Target, a putative Fis-like DNA-binding protein from Legionellales: MTTIGNEAGDTTSSLAASVTQSVQKYFTELKGTDPVDLYQFVLEEIETPLFRAVMEHCKYNQSRAAIMLGISRGTLRTKLRRYFDDKYVGTRD

Starting antibody Fv: VH: EVQLVQSGAEVKKPGSSVKVSCKASGGTFSRRAISWVRQAPGQGLEWMGVISLSNGRTNYAQKFQGRVTITADESTSTAYMELSSLRSEDTAVYYCARSLGSSPGLHSWGQGTLVTVSS VL: NFMLTQPHSVSESPGKTVTISCTRSSGDIDLGKVQWYQQRPGSAPTTVIYENGYRSSGVPDRFSGSIDSSSNSASLTISGLKTEDEADYYCQSALFPGLYVVFGGGTKLTVL

Here is the predicted structure of the unmutated complex.
């Protein structure tokens, strides 16, 4: 891990390091073109696997997943529909 | 499930413009991205550009920069693609397609609109 | 921009397995997400695989997608090949949504 270095102690999280490395590689591949909406893009790249992993862990239990994620069930359902259509919100809500 | 219905076929003269519509039904249109993809006869798929409905931003393939304009009307759930200064090589079927979230993947496709440019 | 290279055509017998490759010319295949579209003659494309390996609703589990970082490529694999699978198949990737969106040249699958 190259040090992107938070201070004290040089300790880096493998998750934090992975995000940094991916974003740096992304900038390299853009070859000087500035992206727009980078925040939303990166947020959704992170949220999608996060929600998938938590939903699979919770065996599709939305209430349990919402508690674990620290967000409202309504917010969770909105994001699940955005990322996965109806896969995790039932057959036809 | 979202269905995308496009406007009908058009025949155009070189130098003119065409505007193709793409209306979504059966689901939410907002906070999605609508891409336009064309296919010349016997050829592959060619990406033209996209509009993000969350903020109205557009991105166009470099080949079409300056000739293509993509817009959307949230109130009617309709996206539009306008291609100007038409040439015979612009003869193609034009597709609209909708993505999920910020994904670059196209999940729903319109039926296509044939635009014929002939002199 | 990068390119995605597909074989022009592949063919195989019913019941067998076929693999269609999609090789990225520059940059990391892992950075973009790869989709696969099926297009039958006279019809609009339909999405069969999205985000490297997820099947779209209604797509049989004999369709699968994968990524190989060492060859910088994606693959669509169709097992138990049926005559109805005969179509053109396109891979697609993007570096960023709405920026550097690239389609492969397409592969004509013939089922003999």

The site comprised helical residues from S22 to L30 and from L38 to R52, the loop P35–D37 between them, and the stretch from R81 to K87. Target residues carry no prefix, while binder residues are marked H: (heavy) or L: (light) and numbered sequentially along each chain. All structures and binding effects described here were predicted by computation, and none was measured.

The first candidate, L:L31→N / L:P97→V, scored below the starting design. L:L31 in CDR-L1 had rested against K25, Y26 and E29, and L:P97 in CDR-L3 against F41. The mutant could not be placed reliably on the target, so disturbed nonpolar packing was only a possible explanation. The starting sequence remained the working design.

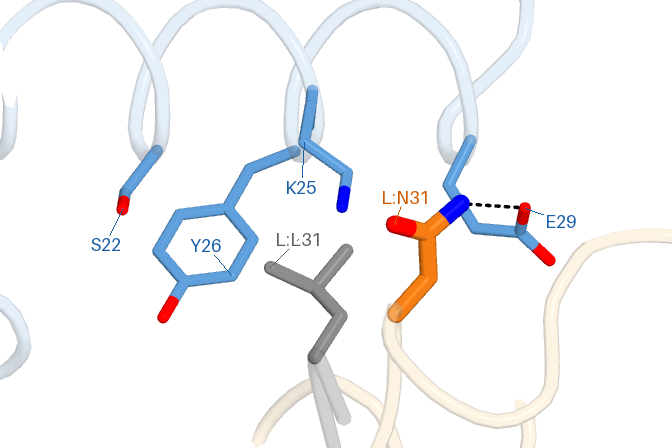
L:L31→N beside S22, K25, Y26 and E29, with the old side chain in gray, the new one in orange and target residues in blue. Here and below, any dashes link polar atoms that lie close in one sampled model; the text counts only contacts that most of the models share.

With L:L31→Y / L:L95→F, predicted binding was weaker. Both leucines had touched Y26 and E29, and L:L95 in CDR-L3 also reached L30. Aromatic rings may have crowded this shared patch, but there was no dependable model of the complex to check.

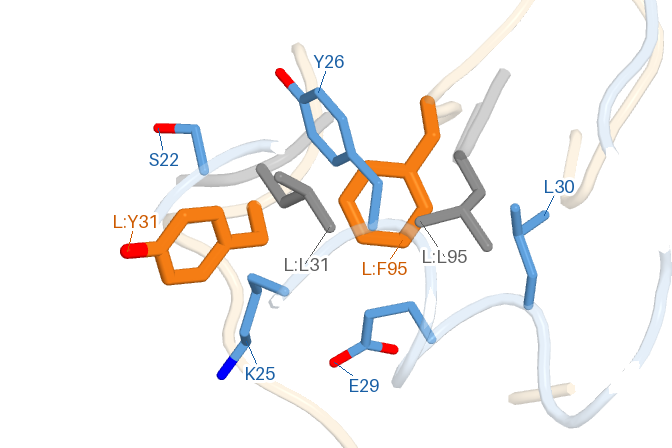
L:L31→Y / L:L95→F with S22, K25, Y26, E29 and L30.

L:L31→I / L:Y100→H left predicted affinity about the same and was not kept. Isoleucine preserved the packing against K25, Y26 and E29, as might be expected of a similar aliphatic side chain. In CDR-L3, histidine still touched L30 but lost the tyrosine's hydrogen bond to its backbone. A new salt bridge from L:D30 to K25 may have compensated.

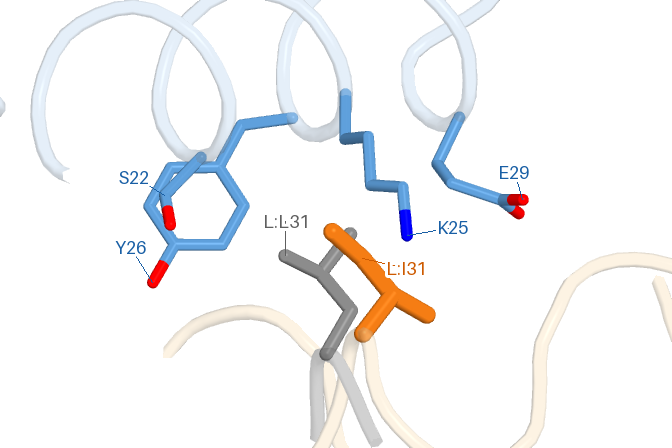
L:L31→I with S22, K25, Y26 and E29.

Predicted affinity was lower for H:N59→W / L:L31→G. H:N59 in CDR-H2 had made no lasting target contact, whereas glycine removed the side chain that had covered K25, Y26 and E29. That loss was a plausible cause, although the binding geometry was uncertain and the bulky tryptophan could also have contributed.

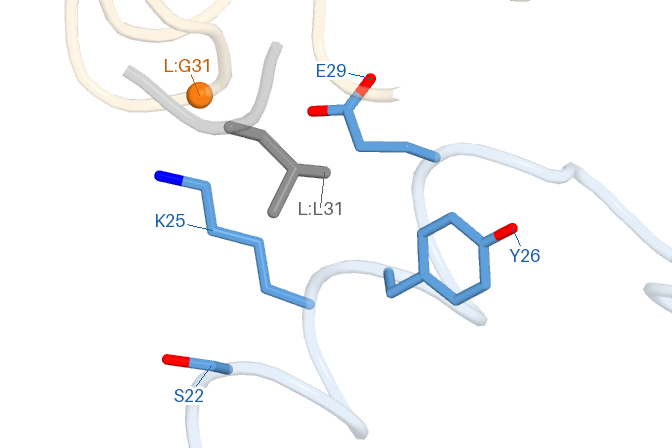
L:L31→G alongside S22, K25, Y26 and E29.

H:R31→D / L:K33→R was expected to enhance affinity and became the working design. H:R31 in CDR-H1 had held a positive charge close to R82. Aspartate kept the backbone hydrogen bond, packed against R82 and replaced the likely repulsion with a salt bridge. In CDR-L1, L:R33 retained the salt bridge to E45 and added a hydrogen bond to its backbone. Elsewhere, L:L31 gained contact with S22 and H:S102 lost its packing against E44. The charge reversal offered the clearest explanation, but it was not tested alone.

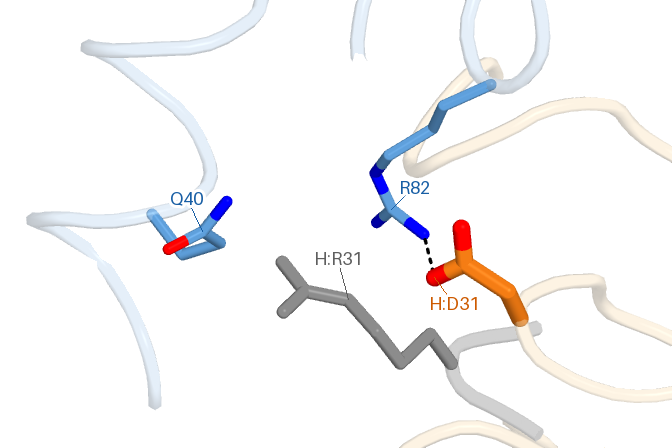
H:R31→D with Q40 and R82.

H:D31→N / L:L95→V scored below this new working design. Neutral asparagine kept only the backbone hydrogen bond to R82, giving up the salt bridge and packing. The shorter valine reached E29 but no longer Y26 or L30, and L:L31 lost touch with S22. Either mutation could have been responsible.

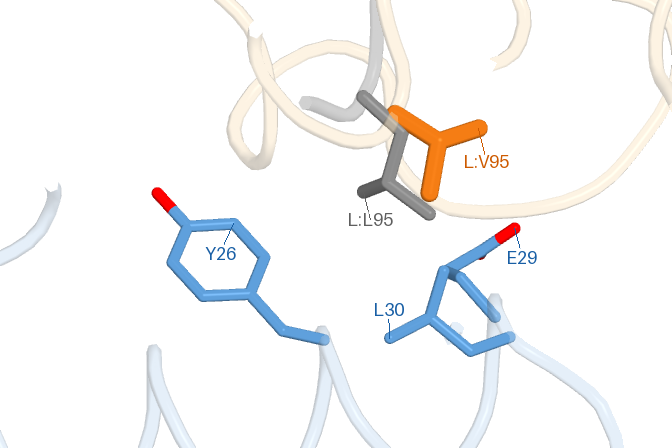
L:L95→V with Y26, E29 and L30.

H:R57→N / H:S102→Y made little difference to predicted binding and was set aside. At the CDR-H3 position, serine had hydrogen-bonded to E44 through both side chain and backbone. Tyrosine kept the backbone bond, lay across D37, Q40, F41, E44 and R82, and hydrogen-bonded to D37. Meanwhile, the salt bridge that H:R57 in CDR-H2 then made with D37 became a neutral hydrogen bond, so a gain and a loss may have cancelled.

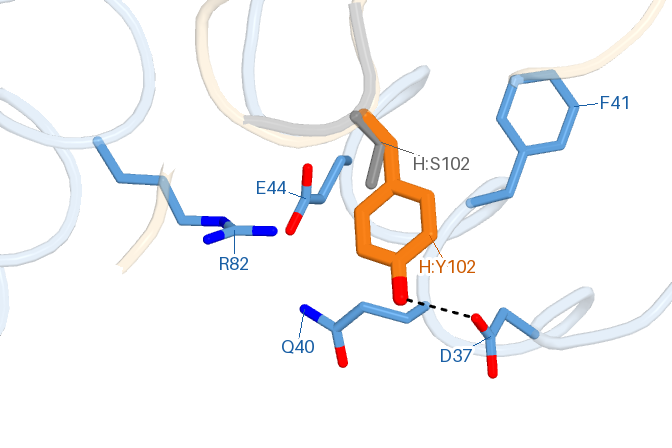
H:S102→Y among D37, Q40, F41, E44 and R82.

For H:S102→F / L:G98→I, predicted binding was stronger, and both mutations were carried forward. Phenylalanine gave up the serine hydroxyl's bond to E44 but kept the backbone bond and covered D37, Q40, F41 and E44. In CDR-L3, isoleucine reached L30 and P35, where glycine had made no stable contact. The added nonpolar burial probably outweighed the packing lost between L:L95 and Y26 and between L:Y100 and L30.

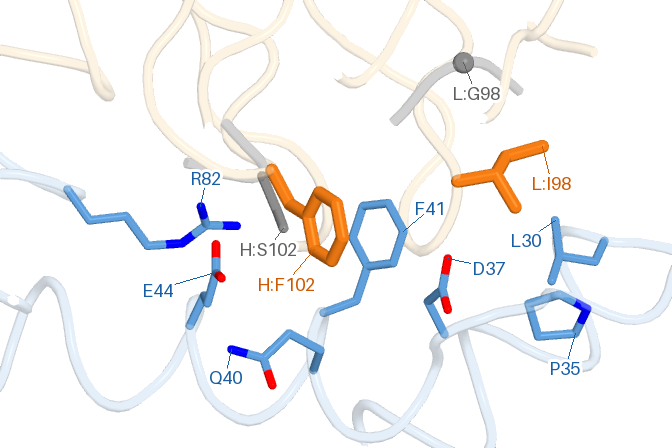
H:S102→F / L:G98→I with L30, P35, D37, Q40, F41 and E44.

H:F102→Y / L:R33→K scored level with the working design, which stayed unchanged. Tyrosine covered the same residues as phenylalanine and added a hydrogen bond to D37. Lysine kept the E45 salt bridge without the bond to its backbone, while L:Y54 in CDR-L2 gained a hydrogen bond to R52. Ring and charge were both conserved, which may explain the tolerance.

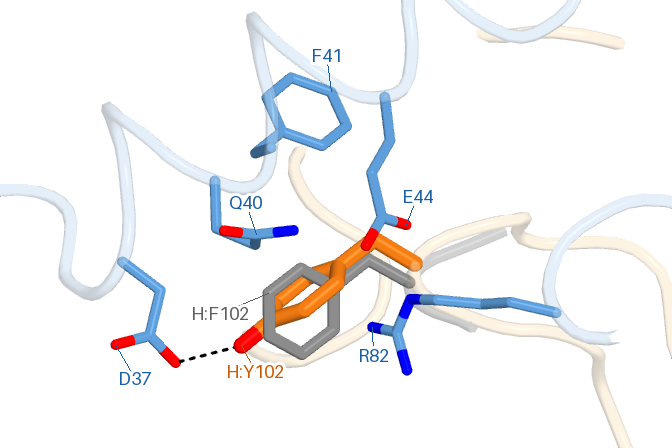
H:F102→Y among D37, Q40, F41, E44 and R82.

The candidate H:G101→R / H:F102→I / L:Y50→T / L:F96→K was expected to reduce affinity. H:R101 formed a salt bridge with E44, and L:K96 another with E45. However, H:I102 lost the ring's contacts with D37 and Q40 along with the backbone bond to E44, and L:K96 in CDR-L3 no longer touched Y26. The framework residue L:Y50 had only grazed R52 and K87, and threonine made no lasting contact. The backbone bond from H:D31 to R82 also disappeared, as did the packing of H:L100 against F84 and D85. The new charge pairs apparently could not repay these losses.

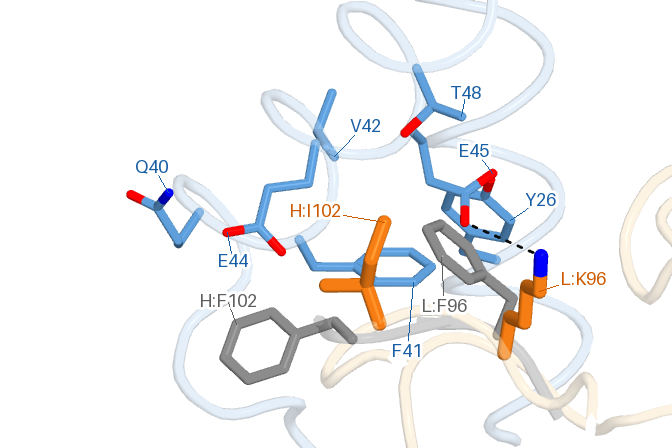
H:F102→I / L:F96→K with Y26, Q40, F41, E44 and E45.

L:D28→I / L:F96→Y gave lower predicted affinity. In CDR-L1, isoleucine exchanged the aspartate's salt bridge with K25 for packing against that lysine and a backbone hydrogen bond to E29. Tyrosine stayed against Y26 and F41 but lost E45. The missing charge pair or a hydroxyl in nonpolar surroundings could have accounted for the drop.

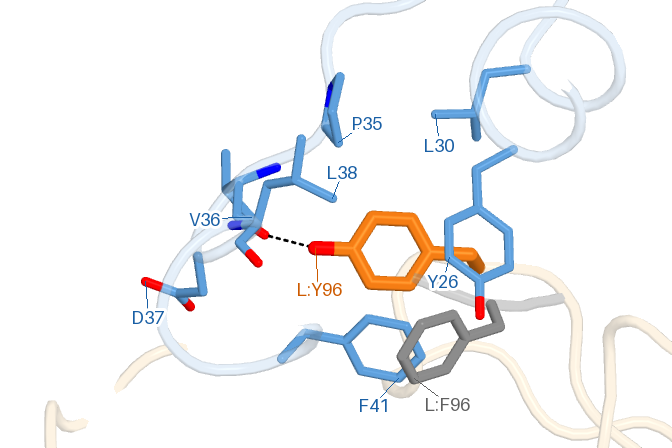
L:F96→Y with Y26, L30, P35, L38 and F41.

H:R32→K / H:L100→P scored above the working design and replaced it. Lysine in CDR-H1 reproduced the arginine's salt bridge with D85 and hydrogen bond to the R81 backbone. Proline touched only Y83, whereas leucine had also reached F84 and D85. The contacts did not explain the gain, though proline may have stiffened CDR-H3 in a useful shape.

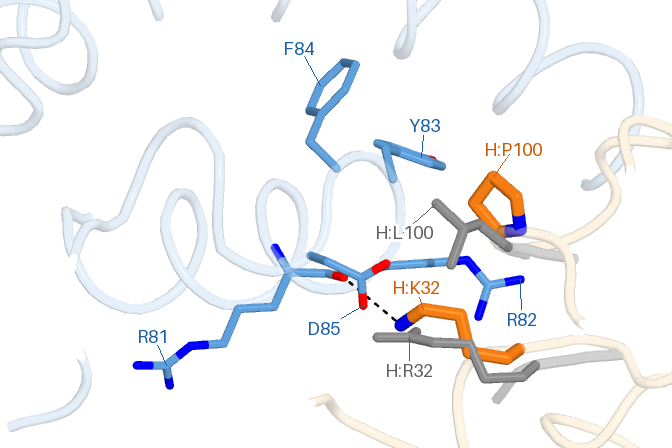
H:R32→K / H:L100→P beside R81, R82, Y83, F84 and D85.

Predicted affinity was essentially unchanged by H:I34→F / L:L95→V, and the pair was not adopted. Neither residue at the CDR-H1 position engaged the target. Valine lost the leucine's contacts with E29 and L30, which suggested that L:L95, already separated from Y26, contributed little in this background.

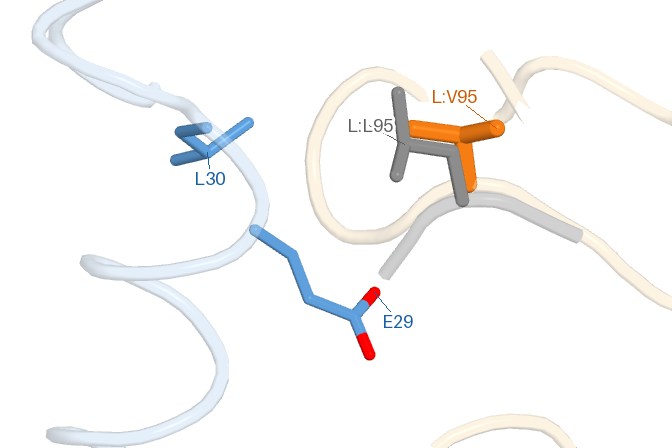
L:L95→V with E29 and L30.

With H:K32→W / H:G101→Q / H:F102→K / L:P97→V, predicted binding was far weaker. The mutations removed the lysine paired with D85, the ring lying across D37, Q40, F41 and E44, and a proline by then nestled among Y26, L30, P35, L38 and F41. H:G101 had only brushed the target. No reliable bound arrangement emerged, so the damage could not be assigned to any one change.

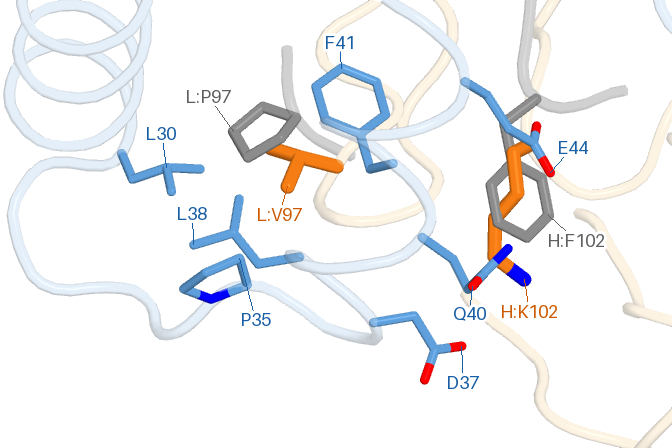
H:F102→K / L:P97→V with L30, P35, D37, L38, Q40, F41 and E44.

H:G26→Y / L:R33→Y scored far below the working design. H:G26 in CDR-H1 had made only marginal contact with D86, while L:R33 had paired with E45. Tyrosine could not supply that charge, and replacing glycine may have strained the heavy-chain loop, but the modelled complex was too uncertain to test either explanation.

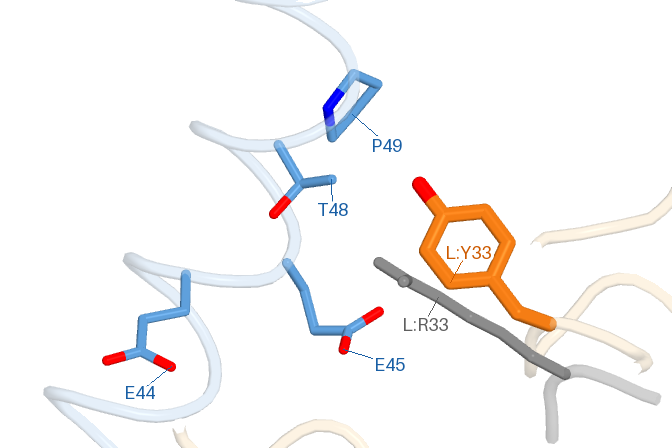
L:R33→Y with E44, E45, T48 and P49.

Predicted affinity was higher for H:S52→N / H:S54→D / H:G101→P / L:Y54→L, which became the working design. H:S54 in CDR-H2 and H:G101 in CDR-H3 had scarcely reached R82, but aspartate now formed a salt bridge with it and proline rested against it. H:N52, like the serine before it, stayed off the target, and L:L54 maintained the packing against R52. Closer engagement of R82 plausibly outweighed the lost backbone hydrogen bonds from H:D31 to R82 and from H:F102 to E44, although no mutation was isolated.

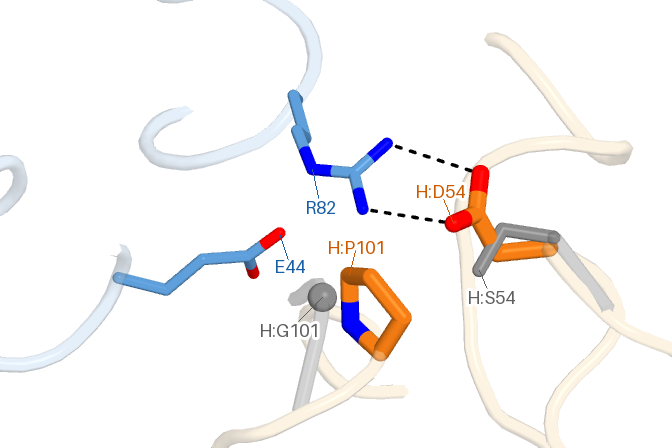
H:S54→D / H:G101→P with E44 and R82.

That candidate was the best overall, with a confidently modelled interface and far stronger predicted binding than the start. It carried H:R31→D / H:R32→K / H:S52→N / H:S54→D / H:L100→P / H:G101→P / H:S102→F and L:K33→R / L:Y54→L / L:G98→I.

Final design: VH: EVQLVQSGAEVKKPGSSVKVSCKASGGTFSDKAISWVRQAPGQGLEWMGVINLDNGRTNYAQKFQGRVTITADESTSTAYMELSSLRSEDTAVYYCARSPPFSPGLHSWGQGTLVTVSS VL: NFMLTQPHSVSESPGKTVTISCTRSSGDIDLGRVQWYQQRPGSAPTTVIYENGLRSSGVPDRFSGSIDSSSNSASLTISGLKTEDEADYYCQSALFPILYVVFGGGTKLTVL

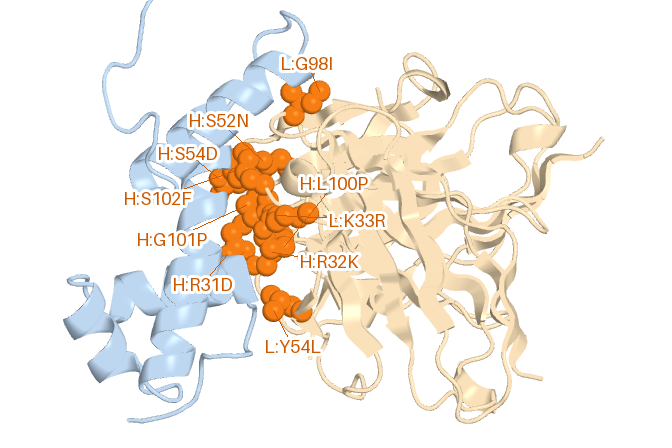
The whole final complex, with the target in pale blue, the binder in pale orange and side chains that differ from the start as orange spheres.

Overall, the predictions favored a nonpolar center ringed by complementary charges. L:F96, L:P97, L:I98 and L:L99 covered the patch formed by Y26, L30, P35, L38 and F41. Beside them, L:31 suited leucine or isoleucine, and H:102 suited phenylalanine or tyrosine lying across D37, Q40, F41 and E44. Prolines at H:100 and H:101 met Y83 and R82. Around the rim, the favored design placed acidic H:D31 and H:D54 near R82, L:D28 at K25 and L:E51 at R52. It offered arginine or lysine from H:32 to D85, from H:57 to D37 and from L:33 to E45.

The predictions argued against a positive charge beside R82, removing the charges paired with K25, E45 or D85, trading the central aromatics for lysine, replacing L:P97 with valine, and putting glycine, asparagine or tyrosine at L:31. Because every candidate combined mutations, these preferences for individual positions remained inferences.